The target was a glutaredoxin family protein from Sedimentibacter, possibly a single domain of the full protein.

Target sequence: MKNIKIFSSSTCPNCTLVKDLIKEKGYEYEEKNVSLDAEAKKELISLGYMGVPIIFVDDEVVVGFNKQKLEELL

The starting binder was a nanobody (VHH) of 123 residues: QVQLVESGGGLVQAGGSLRLSCAASGSISNINTMGWYRQAPGKERELVAAIFSNGETYYADSVKGRFTISRDNAKNTVYLQMNSLKPEDTAVYYCNFISLPDPRDRSKLEKYWGKGTPVTVSS

Computed backbone of the complex, before any changes:
Amino acid sequence: MKNIKIFSSSTCPNCTLVKDLIKEKGYEYEEKNVSLDAEAKKELISLGYMGVPIIFVDDEVVVGFNKQKLEELL
Amino acid sequence: QVQLVESGGGLVQAGGSLRLSCAASGSISNINTMGWYRQAPGKERELVAAIFSNGETYYADSVKGRFTISRDNAKNTVYLQMNSLKPEDTAVYYCNFISLPDPRDRSKLEKYWGKGTPVTVSS
């Protein structure tokens, strides 16, 4: 099974597109919403990213809504 | 092998100020993020402040309004101005650079850490 983690924010259309794609493929995910969770914001920054969505599929990172890359990893 | 070198730490009375600096010993291309972390005895390392290449900043709530991060891109140097210091700020402070070697692939970041500089704030 894939371990999927999504950094998101509350007003993020591309985050919605990512979540919808992952659900359509039948996967579950852990969501870290940086608008609601200060620790998620710190974690995102410590990873070197300032914006969302950022998606981890196991050890692979996808920056933004990259449908092709997500479909390759899922 | 590139090293980050911190300076400016030391012992200071509560209410005082210190200015930390950190620079790389060699060349690092395309530094996206420069940051400061701290670790007090028995605690996990925590993010204190960060500054991105576009100038945007982040501060932990515990230091907001007291600490100011800045960067000099020409010298690949990051600074932390620490004002109104409190005993709770006592820690080893580490600088961190995150580079983006290929700007076309933002998923590939390289991280560099300093050895740390101790800061002690006495009451």
């Amino acid at each position: 099974m894939k371990n999927i983690k999504i950094f998101s924010s509350s007003t993020c259309p591309n985050c919605t597109l990512v979540k919808d794609l992952i659900k359509e493929k039948g996967y579950e995910y852990e969501e870290k919403n940086v608008s609601l969770d200060a620790e998620a914001k710190k974690e995102l920054i410590s990873l070197g990213y300032m914006g969302v969505p950022i998606i981890f599929v196991d050890d692979e990172v996808v920056v933004g809504f990259n449908k092709q890359k997500l479909e390759e990893l899922l | 092998q590139v090293q980050l070198v911190e300076s400016g730490g030391g012992l200071v009375q509560a209410g005082g100020s210190l200015r930390l600096s950190c620079a790389a010993s060699g060349s690092i291309s395309n530094i996206n993020t420069m940051g400061w972390y701290r670790q007090a005895p028995g605690k996990e390392r925590e993010l204190v402040a960060a500054i991105f290449s576009n100038g945007e900043t982040y501060y932990a709530d515990s230091v907001k309004g007291r600490f100011t991060i800045s960067r000099d891109n020409a010298k690949n140097t990051v600074y932390l101005q620490m004002n109104s210091l409190k005993p709770e700020d006592t820690a080893v402070y580490y600088c961190n650079f995150i580079s983006l070697p290929d700007p076309r692939d933002r998923s590939k970041l390289e991280k560099y850490w300093g050895k740390g500089t101790p800061v002690t704030v006495s009451s």

The site comprised a helical stretch of the target from Lys41 to Leu47, the loop of Gly48, Tyr49 and Met50, and neighbouring strand residues including Val61 and Val63. The nanobody's CDR2 and framework covered the helix and loop, CDR1 met Gly48, and CDR3 reached across to the strands. Numbering ran sequentially along each chain, without an antibody scheme. Every structure and binding outcome here was computed, and nothing was measured. Each mutant was built on the baseline, meaning the best design up to that point.

The first mutation, p.Tyr58Phe, removed the hydroxyl from a CDR2 tyrosine that lay against target Lys41 and Ile45. The predicted binding call was unchanged, and the baseline stayed. Phenylalanine kept both contacts and also reached target Lys42, suggesting that the ring did the packing and the hydroxyl added little.

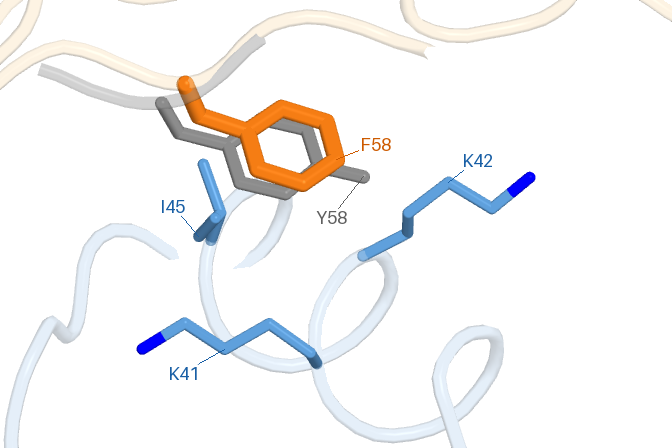
Binder p.Tyr58Phe beside target Lys41, Lys42 and Ile45, with the old side chain gray, the new one orange and target residues blue. The close-ups each come from a single predicted structure, whose polar contacts are dashed; the text goes by what most predictions agree on, which may be fewer bonds.

In CDR3, p.Ser107Lys replaced a serine that rested on target Val61. In silico, affinity improved, and this mutant became the baseline. The lysine made no lasting contact with the target, but the pose shifted. Binder Ile98 gained target Ser46, while binder Leu100 packed on target Tyr49 and the backbone of binder Pro103 hydrogen-bonded to it. Binder Leu109 left target Gly48 and Tyr49, and binder Lys111 stopped packing on target Leu47. The benefit probably came from this reseating of CDR3.

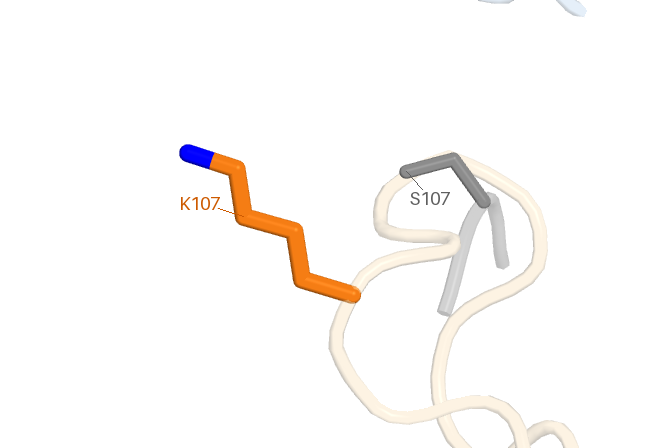
Binder p.Ser107Lys, with the old binder laid onto the new pose and no target residue near enough to draw.

The mutation p.Ile98Phe enlarged a CDR3 side chain that sat against target Ser46 and Gly48. Binding dropped sharply, per the model, and the mutant was set aside. The ring added target Leu47, but the pose moved and binder Leu100 and Pro103 both lost target Tyr49. Binder Asn54 also replaced binder Glu56 against target Met50. The extra bulk seemed to have pushed CDR3 out of its seat.

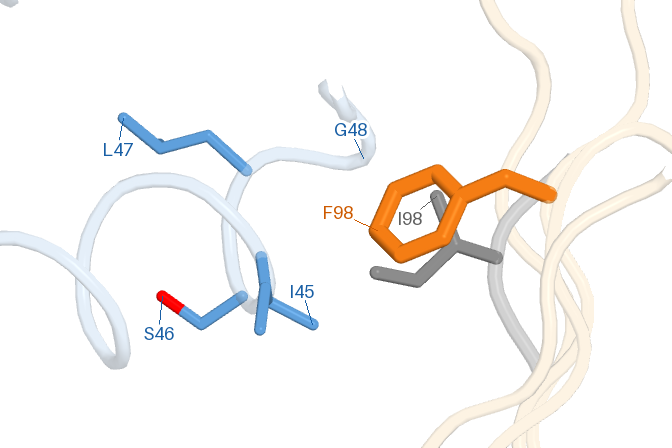
Binder p.Ile98Phe with target Ile45, Ser46, Leu47 and Gly48.

In CDR2, p.Ala50Glu changed an alanine that only grazed target Ile45. Bearing this substitution, the binder was predicted to bind far less strongly, so alanine stayed. No reliable pose emerged. A longer, charged side chain may have had neither room nor a polar partner beside the hydrophobic isoleucine.

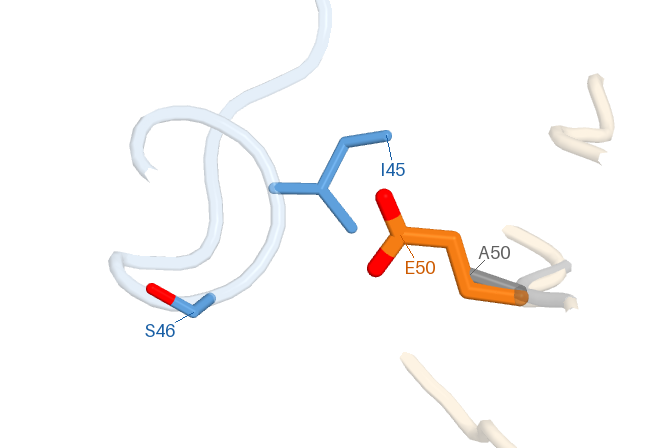
Binder p.Ala50Glu laid onto the earlier design's pose, with target Ile45 and Ser46.

With p.Tyr58Asp, a short acid replaced the ring that now lay on target Lys41, Lys42 and Ile45. The modelled interaction was much weaker than the baseline's, and the mutation was dropped. The complex could not be placed with confidence. Despite the nearby lysines, aspartate presumably could not replace the ring's broad nonpolar surface.

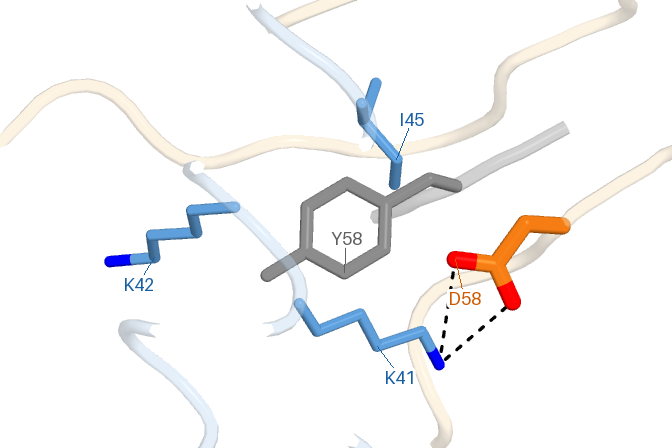
Binder p.Tyr58Asp with target Lys41, Lys42 and Ile45.

The mutation p.Lys111Glu reversed the charge of a CDR3 residue that hydrogen-bonded to the backbone of target Ser46. The computed verdict was stabilizing for binding, and the mutant became the baseline, carrying Lys107 and Glu111. The glutamate held no persistent target contact. Binder Phe52 gained target Gly48, while binder Ile98 lost target Ser46 and Gly48. These contacts did not clearly explain the gain, though the lysine's hydrogen bond was apparently dispensable.

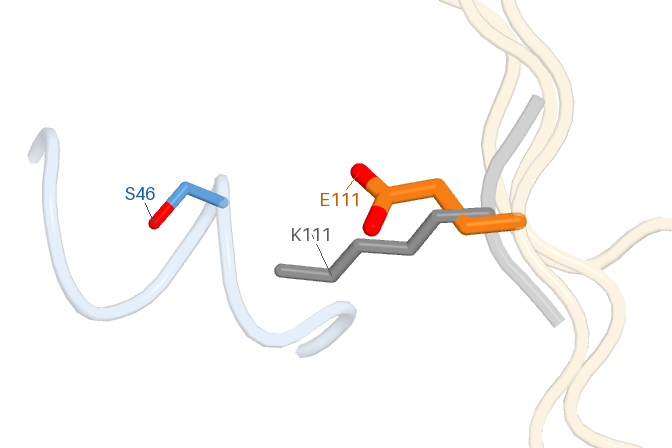
Binder p.Lys111Glu with target Ser46.

Back in CDR2, p.Thr57Asp altered a threonine that just brushed target Met50. The binding call, as predicted, was about level with the baseline, which was retained. Aspartate brushed Met50 just as lightly, suggesting that a small polar residue could sit at this edge without contributing much.

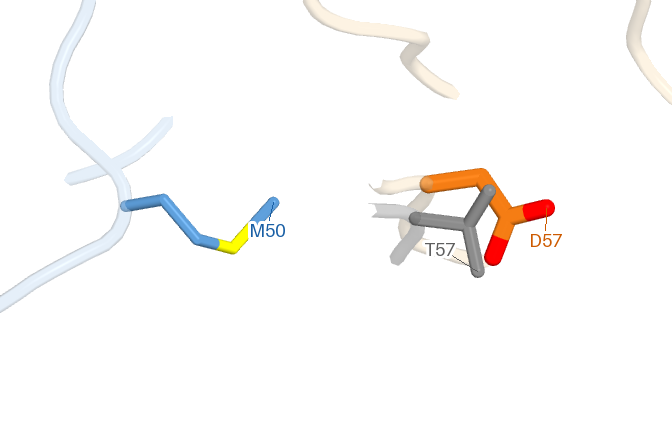
Binder p.Thr57Asp with target Met50.

The mutation p.Tyr58Phe was then tried on the current baseline, where the tyrosine touched target Lys41 and Ile45. In silico, affinity was on par with the baseline, and tyrosine was kept. Phenylalanine again held both contacts and added target Lys42, so the hydroxyl looked optional in this background too.

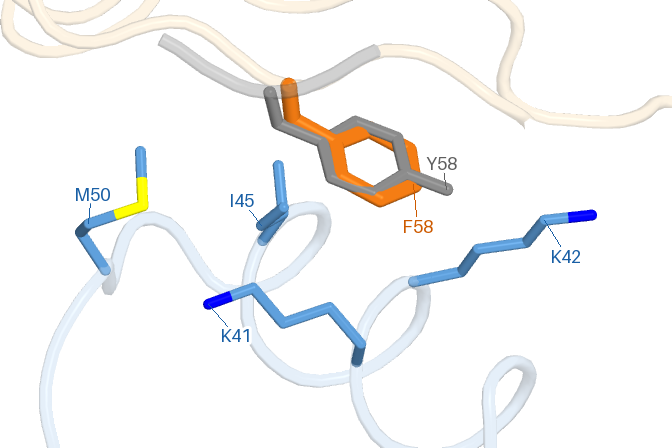
Binder p.Tyr58Phe with target Lys41, Lys42, Ile45 and Met50.

In CDR1, p.Thr33Lys lengthened a residue that had only slight contact with target Gly48. Binding rose, per the model, and Lys33 joined Lys107 and Glu111 in the baseline. The lysine packed against target Ile45, and binder framework Tyr37 gained a hydrogen bond to target Ser46. Lysine's hydrocarbon stem can cover a nonpolar surface while its charged tip stays in water, so reach probably mattered here, perhaps helped by the new hydrogen bond.

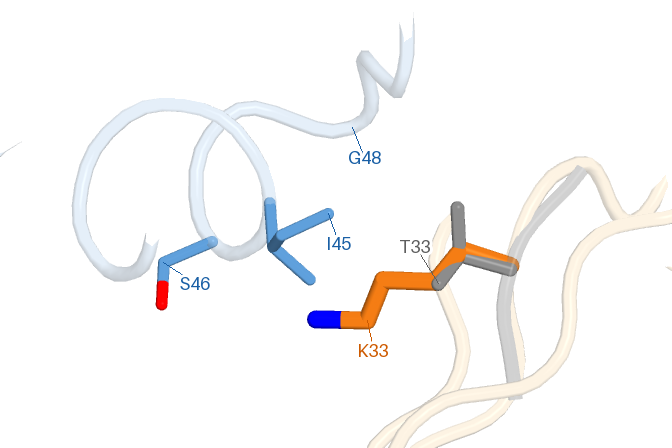
Binder p.Thr33Lys with target Ile45, Ser46 and Gly48.

The mutation p.Arg104Leu replaced a CDR3 arginine that leaned on target Val63. With this substitution, the binder was expected to bind less strongly, and the baseline stood. Leucine still packed on Val63, so the contacts did not account for the loss. Pairing a hydrophobic side chain with the valine was evidently not enough.

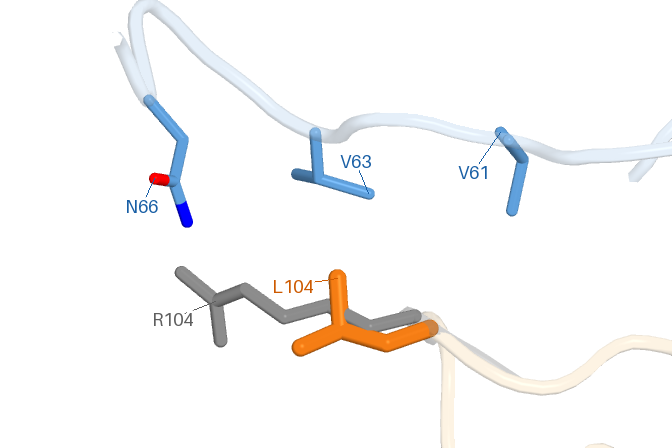
Binder p.Arg104Leu with target Val61, Val63 and Asn66.

At the same position, p.Arg104Ser swapped the arginine on target Val63 for a small polar residue. The modelled interaction roughly matched the baseline's, and arginine stayed. Serine only skimmed target Val61, Val63 and Lys69. Neither the positive charge nor close packing on Val63 therefore seemed necessary.

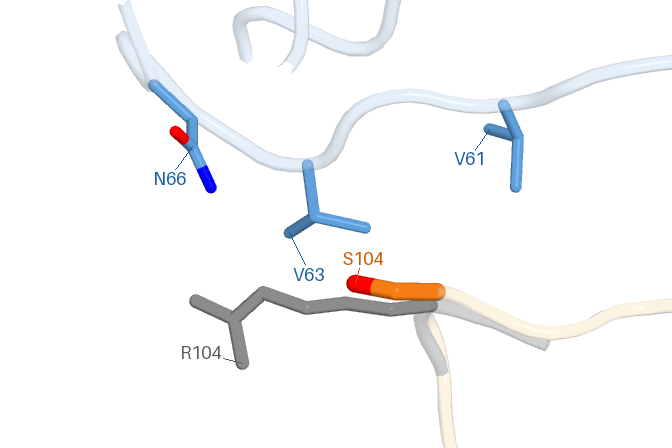
Binder p.Arg104Ser with target Val61, Val63 and Asn66.

The mutation p.Tyr58Arg put a long, basic side chain in place of the ring on target Lys41 and Ile45. The computed verdict was strongly destabilizing, and the mutant was discarded. It yielded no trustworthy pose. Repulsion from the target's lysines may have contributed, but aspartate had also fared badly, which pointed to the lost ring as the shared cause.

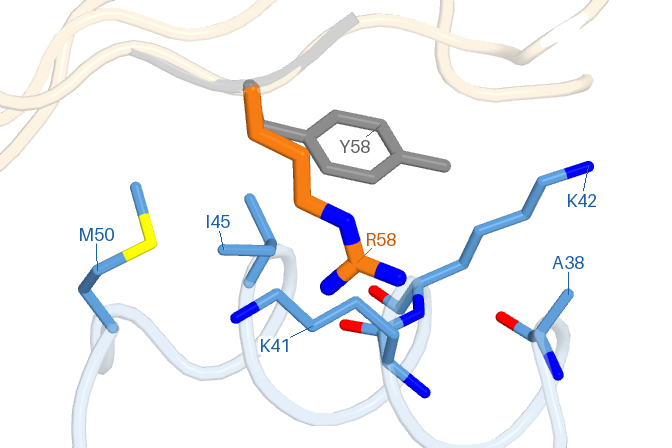
Binder p.Tyr58Arg laid onto the earlier design's pose, with target Ala38, Lys41, Lys42, Ile45 and Met50.

With p.Arg104Phe, an aromatic ring replaced the arginine against target Val63. The predicted binding call was weakened relative to the baseline, which was kept. Phenylalanine preserved the Val63 contact, again leaving no obvious explanation. Taken with leucine and serine, it suggested that this position preferred a polar residue, perhaps because it stayed partly exposed to water.

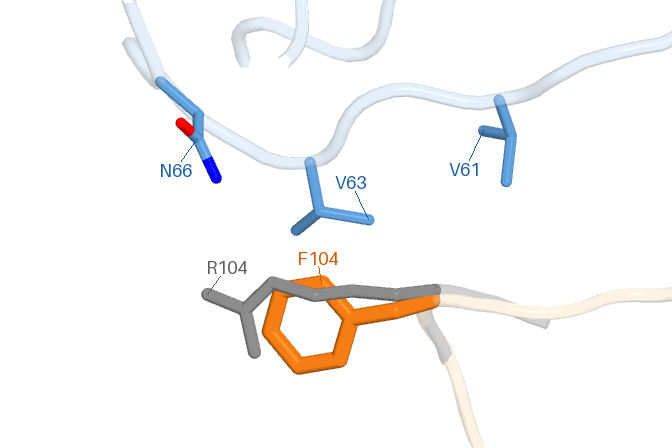
Binder p.Arg104Phe with target Val61, Val63 and Asn66.

The mutation p.Tyr58Glu placed a longer acid where the tyrosine met target Lys41 and Ile45. In silico, affinity declined steeply, and the mutation was not carried forward. Glutamate formed a salt bridge with Lys41 and still touched Ile45. However, binder Tyr37 lost its hydrogen bond to target Ser46, and binder Leu47 came off target Lys42. The ion pair apparently could not compensate for the ring, which may also have steadied the neighbouring framework contacts.

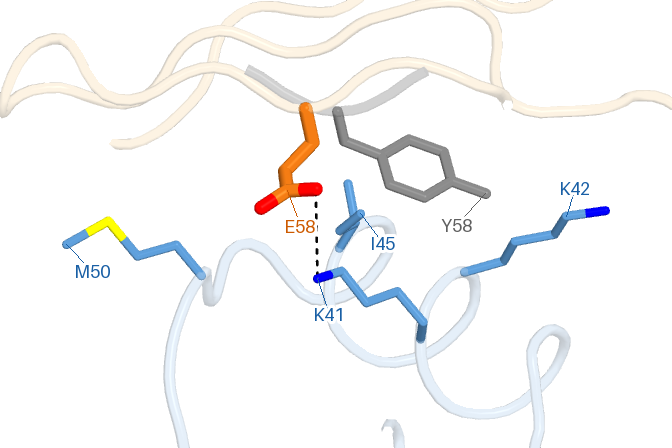
Binder p.Tyr58Glu with target Lys41, Lys42, Ile45 and Met50.

Next, p.Thr57Leu made the CDR2 residue at the fringe of target Met50 larger and nonpolar. Binding fell heavily, per the model, and threonine remained. There was no dependable pose from which to read a cause. Since aspartate had been tolerated, leucine's bulk or hydrophobicity may have disturbed CDR2 next to binder Tyr58.

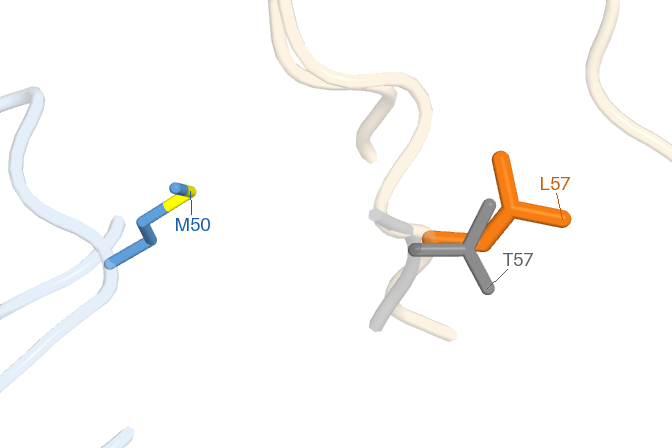
Binder p.Thr57Leu with target Met50.

The mutation p.Arg106Leu removed a CDR3 arginine that by now packed against target Leu47, Tyr49, Phe56 and Val61, and hydrogen-bonded to Tyr49 and the backbone of Leu47. Bearing leucine, the binder was predicted to bind far less strongly, and the baseline was unchanged. The model found no convincing pose. Arginine probably suited this spot by combining a long stem for packing with hydrogen-bond donors, whereas leucine was shorter and had none in its side chain.

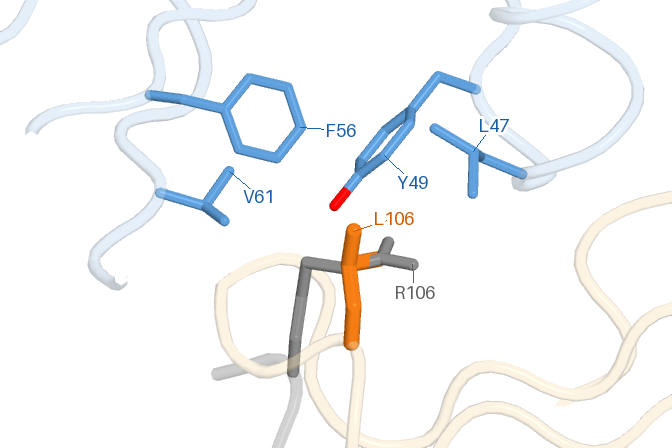
Binder p.Arg106Leu with target Leu47, Tyr49, Phe56 and Val61.

The best design overall carried p.Thr33Lys, p.Ser107Lys and p.Lys111Glu. Its predicted binding was far better than that of the starting nanobody, although the modelled interface was only moderately confident.

Final sequence: QVQLVESGGGLVQAGGSLRLSCAASGSISNINKMGWYRQAPGKERELVAAIFSNGETYYADSVKGRFTISRDNAKNTVYLQMNSLKPEDTAVYYCNFISLPDPRDRKKLEEYWGKGTPVTVSS

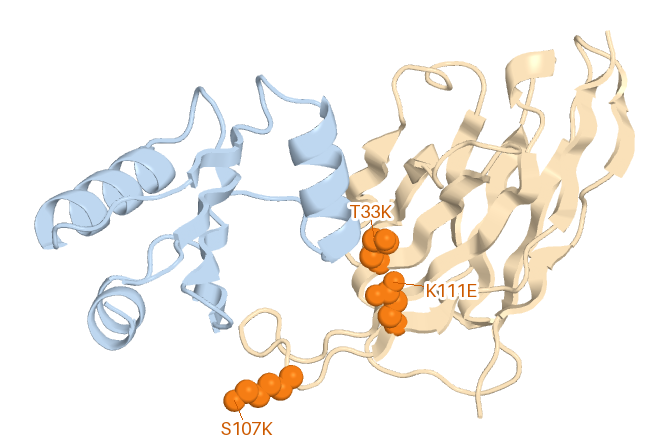
The whole final complex, with the target pale blue, the binder pale orange and the side chains that differ from the start shown as orange spheres.

Overall, the predictions favored a binder that covered target Ile45 and held on to target Tyr49. On the helix, that meant an aromatic ring at binder position 58, either tyrosine or phenylalanine, and the long side chain of binder Lys33. Binder Tyr37, Leu47, Phe52 and Glu56 completed this face, though they were never varied. Around target Tyr49, the predictions favored keeping binder Arg106 for both packing and hydrogen bonding, with binder Leu100 and the Pro103 backbone alongside. Binder Lys107 and Glu111 were preferred without steady contacts of their own, so their effects were probably indirect.

The predictions disfavored charge at binder position 58, even when it made a salt bridge, as well as glutamate in place of binder Ala50 and phenylalanine in place of binder Ile98. They also favored keeping binder positions 57 and 104 polar, since hydrophobic replacements there weakened modelled binding despite the nearby target Met50 and Val63.